Interviewer: Our minibinder covers a mostly helical surface near the C-terminus of a DUF727 domain-containing protein from Strongyloididae.

The target sequence is: MCPVTIKLFYSNIVIREIGNYSITDNCQFLSYFAYSTLNCEFPNTYYFNVTTLENDTFTLQLDISGWSILSEKHDTLSCDYPDQCKINHKKKYEDVLSFFTEISYKFREKRMELLFNKLTRI

The starting binder is: SEQARTFGKTFSYQFRTGDSSPLRDFILGLSPLLKERLAAEAKRERDAGLVTHPIAKEINEFMIATAEQ

What does that surface offer?

Designer: It mixes hydrophobic side chains, including Met112, Phe116 and Leu119, with charged ones such as Arg108, Glu109, Arg111 and Glu113. The binder meets them mainly with its first and third helices. All structures and binding effects here are computed, not measured. Each trial makes one swap in the best design so far, which we call the reference.

Interviewer: Rate isoleucine in place of the binder's Leu30: does it help, hurt or do nothing?

Designer: It hurts predicted binding. Both side chains rest against the target's Phe116 from this loop, and the binder's Leu34 even gains a contact with that ring. Isoleucine branches closer to the backbone and may fit less comfortably, but the contacts don't explain the decline.

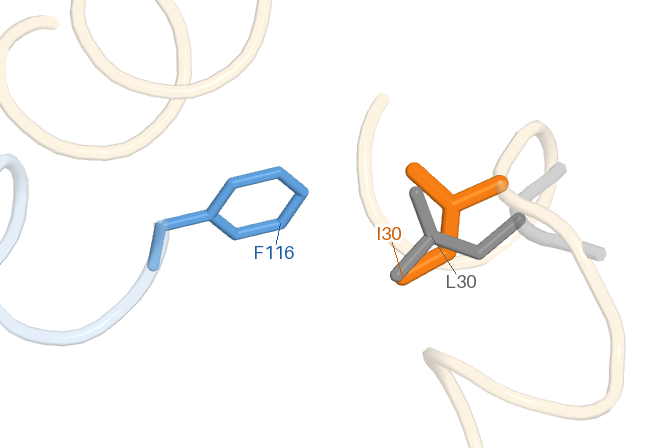
Isoleucine (orange) in place of the binder's Leu30 (gray), with the target's Phe116 (blue). Throughout, dashed lines are the polar contacts of just the one model drawn; the discussion ignores those that don't recur across predictions.

Interviewer: Would methionine in place of Phe15 strengthen the binder's grip?

Designer: No, it weakens the modelled grip. Phe15, in the first helix, lies against the target's Thr101 and Arg108. Methionine keeps only Arg108, and the binder's Phe11 loses its own contact with that arginine. A flat, rigid ring probably supports this patch better than a flexible chain.

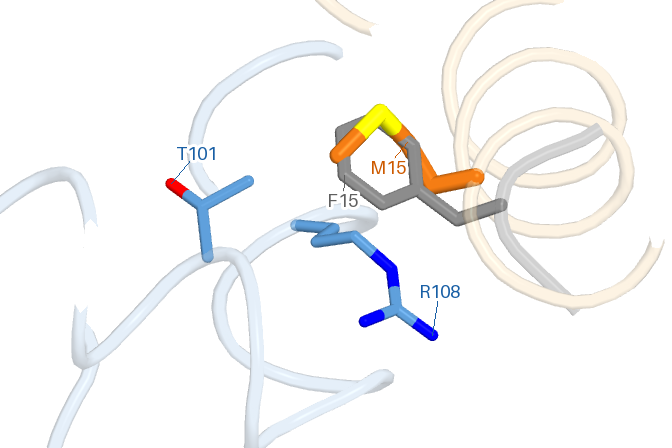
Methionine in place of Phe15, with the target's Thr101 and Arg108.

Interviewer: I'm worried histidine in place of Gly8 might wreck binding. Should I be?

Designer: Yes, binding is predicted to worsen greatly. Gly8, in the first helix, only grazes the target's Glu109, Met112 and Glu113. With histidine, the binder has no reliable placement, so I can only infer that the ring is too large for the gap.

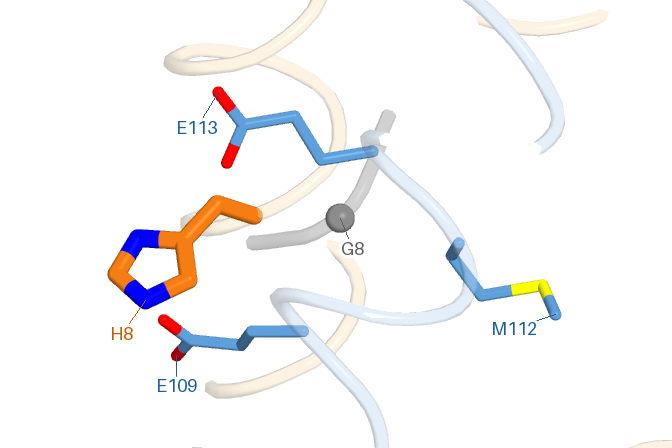
Histidine in place of Gly8, laid onto the reference pose, with the target's Glu109, Met112 and Glu113.

Interviewer: Is the variant with lysine in place of Glu45 going to bind worse?

Designer: Yes, worse, by prediction. Glu45, in the third helix, forms a salt bridge with the target's Arg111. Lysine puts a positive charge beside that arginine, probably turning attraction into repulsion. The hydrogen bond from the binder's Ser1 to the target's Asn117 also disappears.

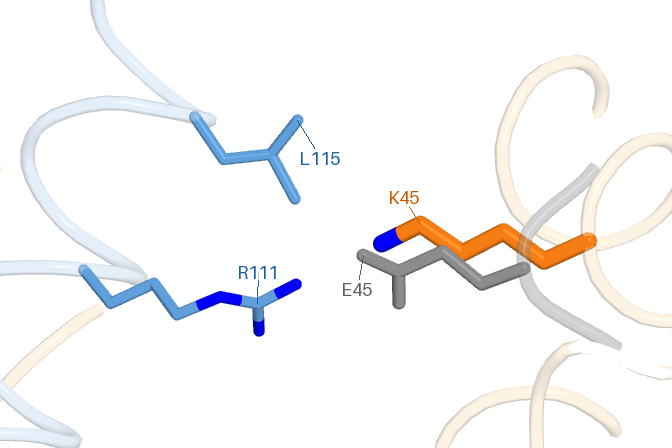
Lysine in place of Glu45, with the target's Arg111 and Leu115.

Interviewer: Compared with the reference, does tyrosine in place of Gly8 improve binding?

Designer: No, computed binding declines sharply. Glycine sits just within reach of the target's Glu109, Met112 and Glu113, whereas the tyrosine variant gives no trustworthy complex. A bulky ring here plausibly holds the two helices apart.

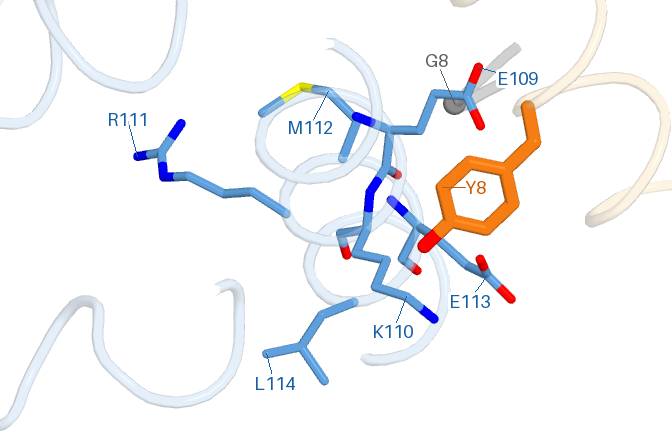
Tyrosine in place of Gly8, laid onto the reference pose, with the target's Glu109 through Leu114.

Interviewer: Is alanine in place of Ser1 a neutral change?

Designer: No, it's predicted to be detrimental. Serine, in the loop at the binder's tip, hydrogen-bonds to the target's Asn117. Alanine only brushes that residue, which suggests that the serine hydroxyl is a useful partner for the asparagine's amide.

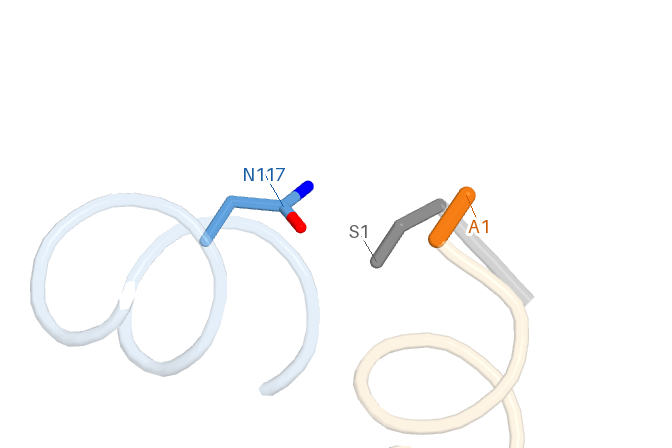
Alanine in place of Ser1, with the target's Asn117.

Interviewer: How do you rate lysine in place of Ser12: helpful, harmful or neutral?

Designer: Very harmful, in the prediction. From the first helix, Ser12 nestles against the target's Arg108 and Glu109 and hydrogen-bonds to the arginine. The lysine variant cannot be placed with confidence. Although lysine could in principle pair with Glu109, its length and its positive charge next to Arg108 probably count against it.

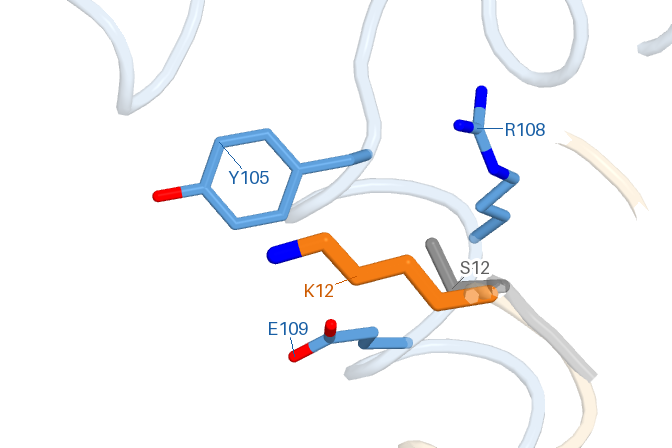
Lysine in place of Ser12, laid onto the reference pose, with the target's Tyr105, Arg108 and Glu109.

Interviewer: Would threonine in place of Ala4 tighten the hold on the target?

Designer: No, the expected hold is far weaker. Ala4, in the first helix, tucks against the target's Glu113 and Phe116, and with threonine no dependable arrangement emerges. Its branched side chain may crowd that spot, and it also suits a helix less well than alanine does.

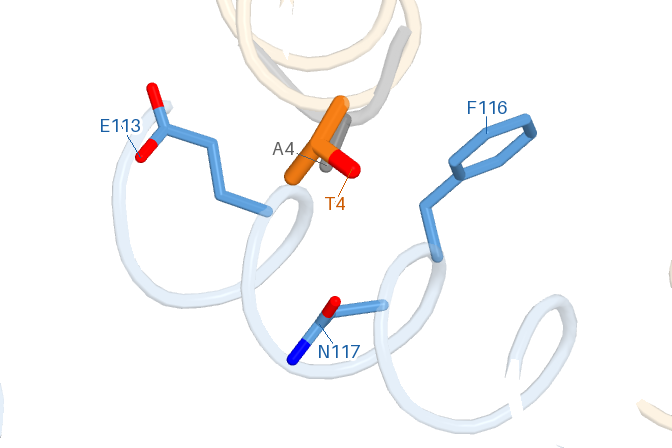
Threonine in place of Ala4, with the target's Glu113, Phe116 and Asn117.

Interviewer: Should I worry about methionine in place of Phe11?

Designer: Yes, predicted binding is much worse. Phe11 reaches from the first helix to the target's Thr101, Arg108 and Met112, while methionine leaves the binder's position uncertain. Hydrophobicity alone seems insufficient here, and the breadth of an aromatic ring may be what matters.

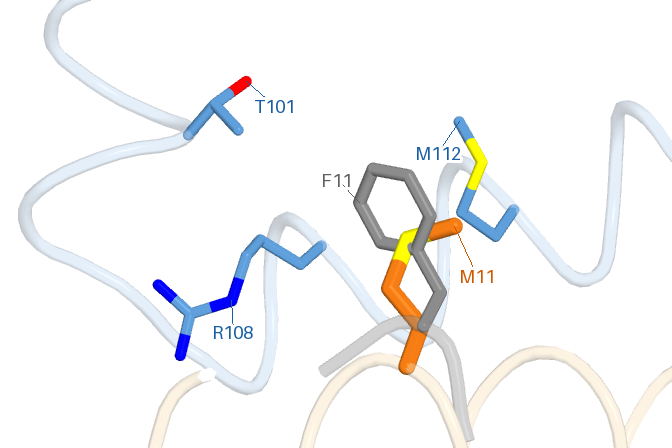
Methionine in place of Phe11, with the target's Thr101, Arg108 and Met112.

Interviewer: Does the binder do worse with tyrosine in place of Phe7?

Designer: Yes, it's computed to bind far worse. Either ring, on the first helix, presses against the target's Met112 and Phe116, though the variant loses the salt bridge between the binder's Glu45 and the target's Arg111. Burying a hydroxyl among hydrophobic groups may be costly, but the local contacts don't account for so large a drop.

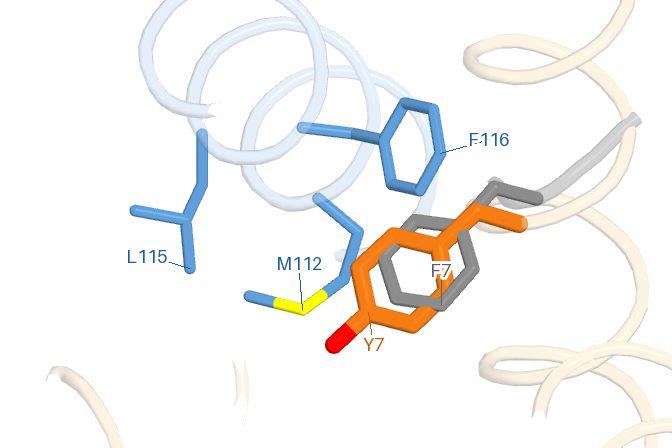
Tyrosine in place of Phe7, with the target's Met112, Leu115 and Phe116.

Interviewer: Against the reference, is binding improved by leucine in place of Ser1?

Designer: No, modelled binding declines. Serine's hydrogen bond to the target's Asn117 goes, and leucine finds no lasting contact to replace it. A greasy side chain apparently has little to gain at this tip. The starting design remains the reference.

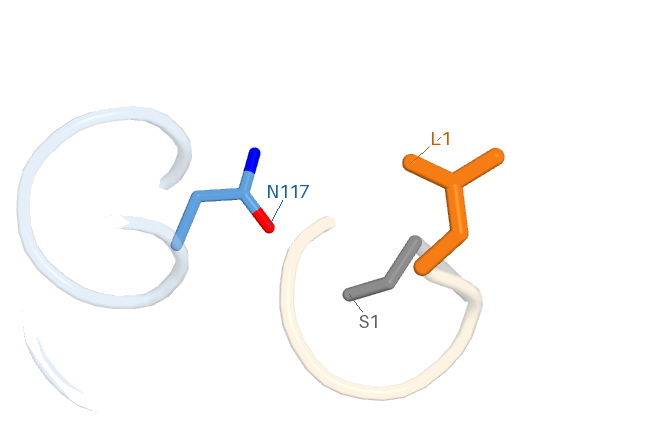
Leucine in place of Ser1, with the target's Asn117.

Interviewer: Is tyrosine in place of Phe11 neutral as far as binding goes?

Designer: No, it's predicted to be beneficial. The ring stays against the target's Arg108 and Met112 but gives up Thr101, while the binder's Ser12 gains a hydrogen bond to the backbone of the target's Tyr105. Tyrosine keeps the aromatic face that methionine lacks and may let the helix settle a little differently, though its hydroxyl has no evident partner. This swap is carried forward into the new reference.

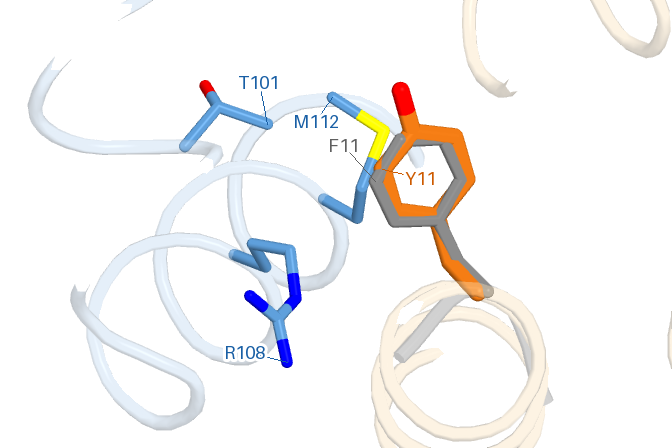
Tyrosine in place of Phe11, with the target's Thr101, Arg108 and Met112.

Interviewer: Rate asparagine in place of Arg5: a help, a hindrance or neutral?

Designer: About neutral, as computed. In the reference, this first-helix arginine leans on the target's Glu113, and asparagine hydrogen-bonds to it instead. One interaction seems to compensate for the other, and the reference keeps arginine.

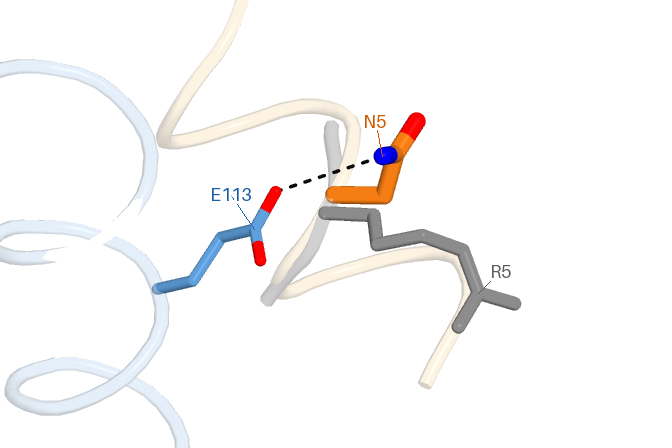
Asparagine in place of Arg5, with the target's Glu113.

Interviewer: Would isoleucine in place of Leu38 strengthen the grip?

Designer: No, predicted binding stays roughly where it is. Leu38, in the third helix, sits against the target's Leu119, while isoleucine only skims Phe116 and Leu119. Close packing at this position may therefore contribute little. Leucine stays.

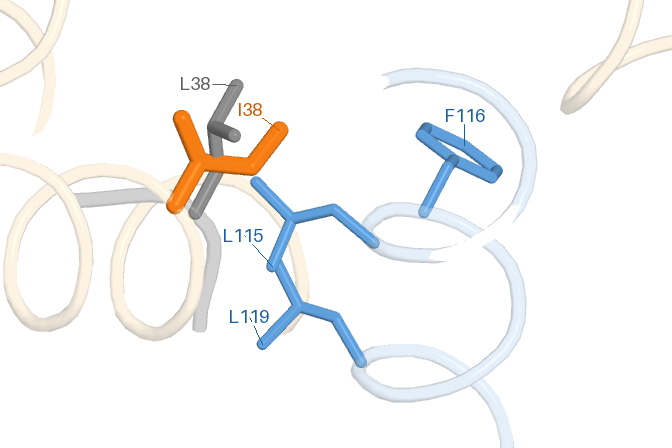
Isoleucine in place of Leu38, with the target's Leu115, Phe116 and Leu119.

Interviewer: Is there reason to fear that arginine in place of Gly8 spoils binding?

Designer: Yes, binding is expected to suffer badly. Glycine lies close to the target's Glu109, Met112 and Glu113, so a positive charge looks attractive, yet the variant has no convincing bound position. As with histidine and tyrosine, bulk is the likely obstacle.

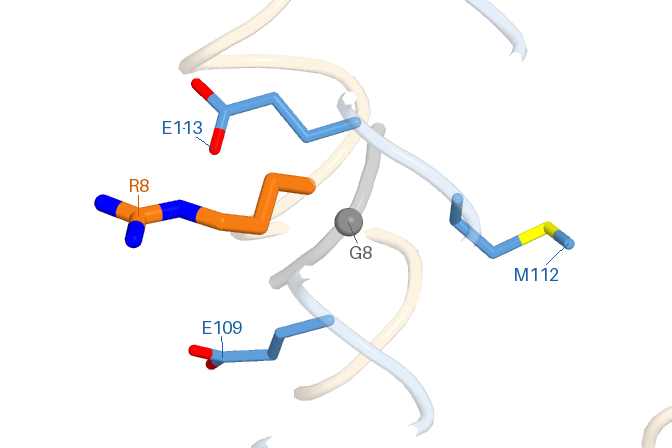
Arginine in place of Gly8, with the target's Glu109, Met112 and Glu113.

Interviewer: Is the version with tyrosine in place of Ser1 going to bind worse?

Designer: Yes, far worse, according to the prediction. In the current reference, serine makes only glancing contact with the target's Asn117, and tyrosine does the same. The contacts leave this large loss unexplained, so a hydrogen bond cannot be the whole reason serine fares better.

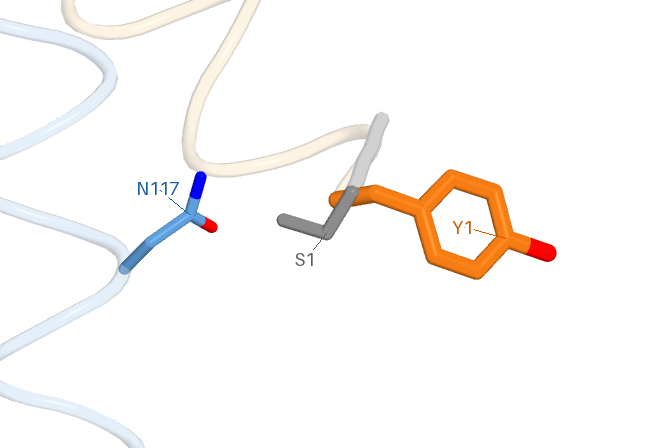
Tyrosine in place of Ser1, with the target's Asn117.

Interviewer: Does aspartate in place of Phe15 improve on the reference?

Designer: No, computed binding falls steeply. Aspartate stays against the target's Arg108 and adds a salt bridge to it, but loses Thr101. The binder's Ser12 loses its hydrogen bond to Arg108, and its Leu34 comes away from the target's Leu119. New contacts form from the binder's Ala4 and Arg16 to the target's Asn117 and Tyr105, respectively. Those gains and the charge pair apparently cannot replace the ring.

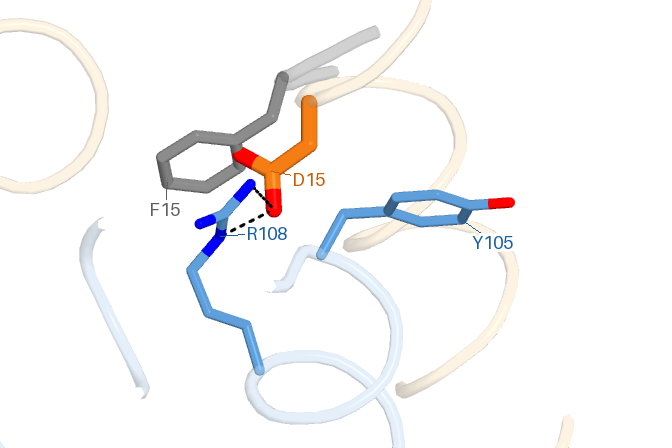
Aspartate in place of Phe15, with the old binder laid onto the new pose and the target's Tyr105 and Arg108 drawn.

Interviewer: Is arginine in place of Phe15 a neutral swap?

Designer: No, it's predicted to be strongly detrimental. Like phenylalanine, arginine reaches the target's Thr101 and Arg108, but it brings a positive charge, and the binder's Arg16 now sits near Arg108 too. Repulsion may contribute, although the missing aromatic ring is what all three replacements have in common.

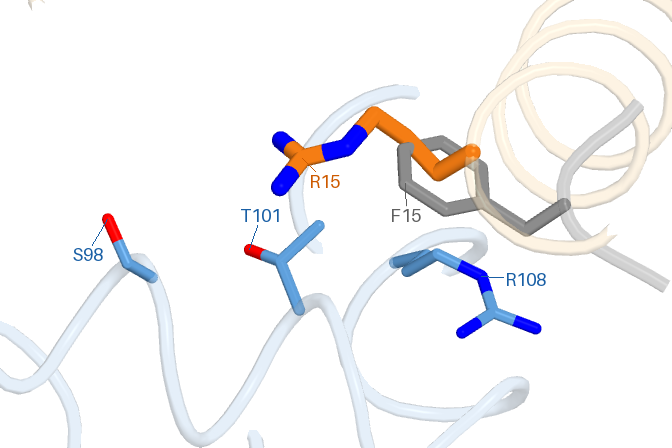
Arginine in place of Phe15, with the target's Ser98, Thr101 and Arg108.

Interviewer: Rate alanine in place of Gly8: does it help, hurt or do nothing?

Designer: It helps predicted binding. Where glycine hardly reaches, alanine fits against the target's Glu109 and Glu113. Glu109 also gains a salt bridge from the binder's Lys9 and a hydrogen bond from its Ser12, which gives up the bond to the target's Tyr105 backbone. A methyl group probably fills a gap too small for the larger side chains, and alanine may also steady the helix. This swap is kept.

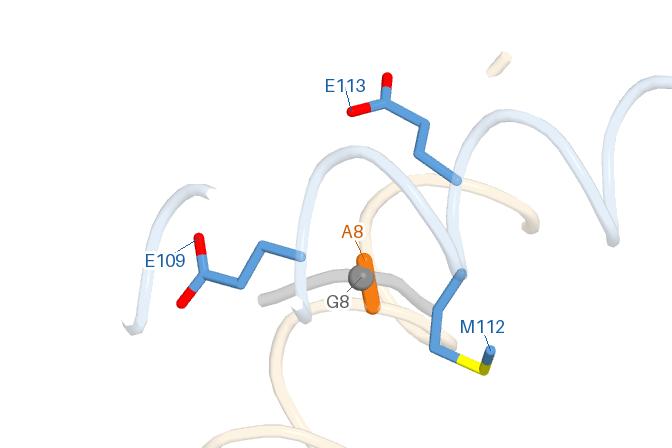
Alanine in place of Gly8, with the target's Glu109, Met112 and Glu113.

Interviewer: Which design comes out best overall?

Designer: The one with alanine in place of Gly8 and tyrosine in place of Phe11. Its predicted binding is far better than the starting design's, and its interface is modelled with confidence.

Its sequence is: SEQARTFAKTYSYQFRTGDSSPLRDFILGLSPLLKERLAAEAKRERDAGLVTHPIAKEINEFMIATAEQ

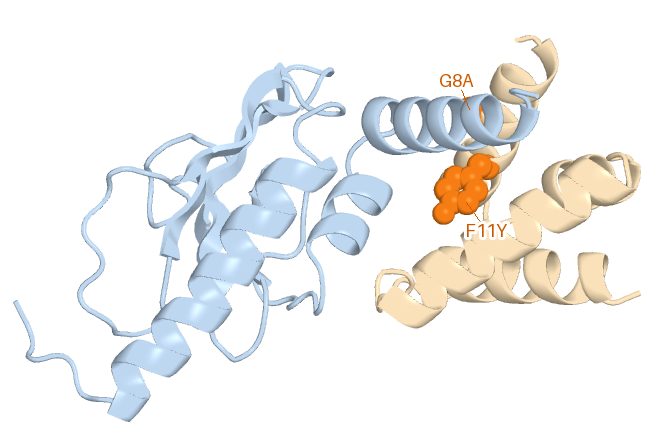
The whole final complex, with the target pale blue, the binder pale orange, and the binder's Ala8 and Tyr11 side chains as orange spheres.

Interviewer: So what does this target want from a binder?

Designer: The predictions favor a first helix that combines small residues with aromatic ones. The small ones are Ala4 against the target's Glu113 and Phe116, Ala8 against Glu109 and Glu113, and Ser12 hydrogen-bonding to Arg108 and Glu109. The aromatic ones are Phe7 on the target's Met112 and Phe116, Tyr11 on Arg108 and Met112, and Phe15 on Thr101 and Arg108. The choice of ring depends on the site, since tyrosine is preferred at binder position 11 and strongly disfavored at 7.

Elsewhere in the binder, they favor Ser1 near the target's Asn117, Leu30 on its Phe116 and a negative charge at position 45 facing its Arg111. Binder positions 5 and 38 each tolerate the one alternative tried. The predictions argue against bulky side chains at 8, threonine at 4, lysine at 12 or 45, and giving up the ring at 11 or 15, even when the swap at 15 brings a salt bridge.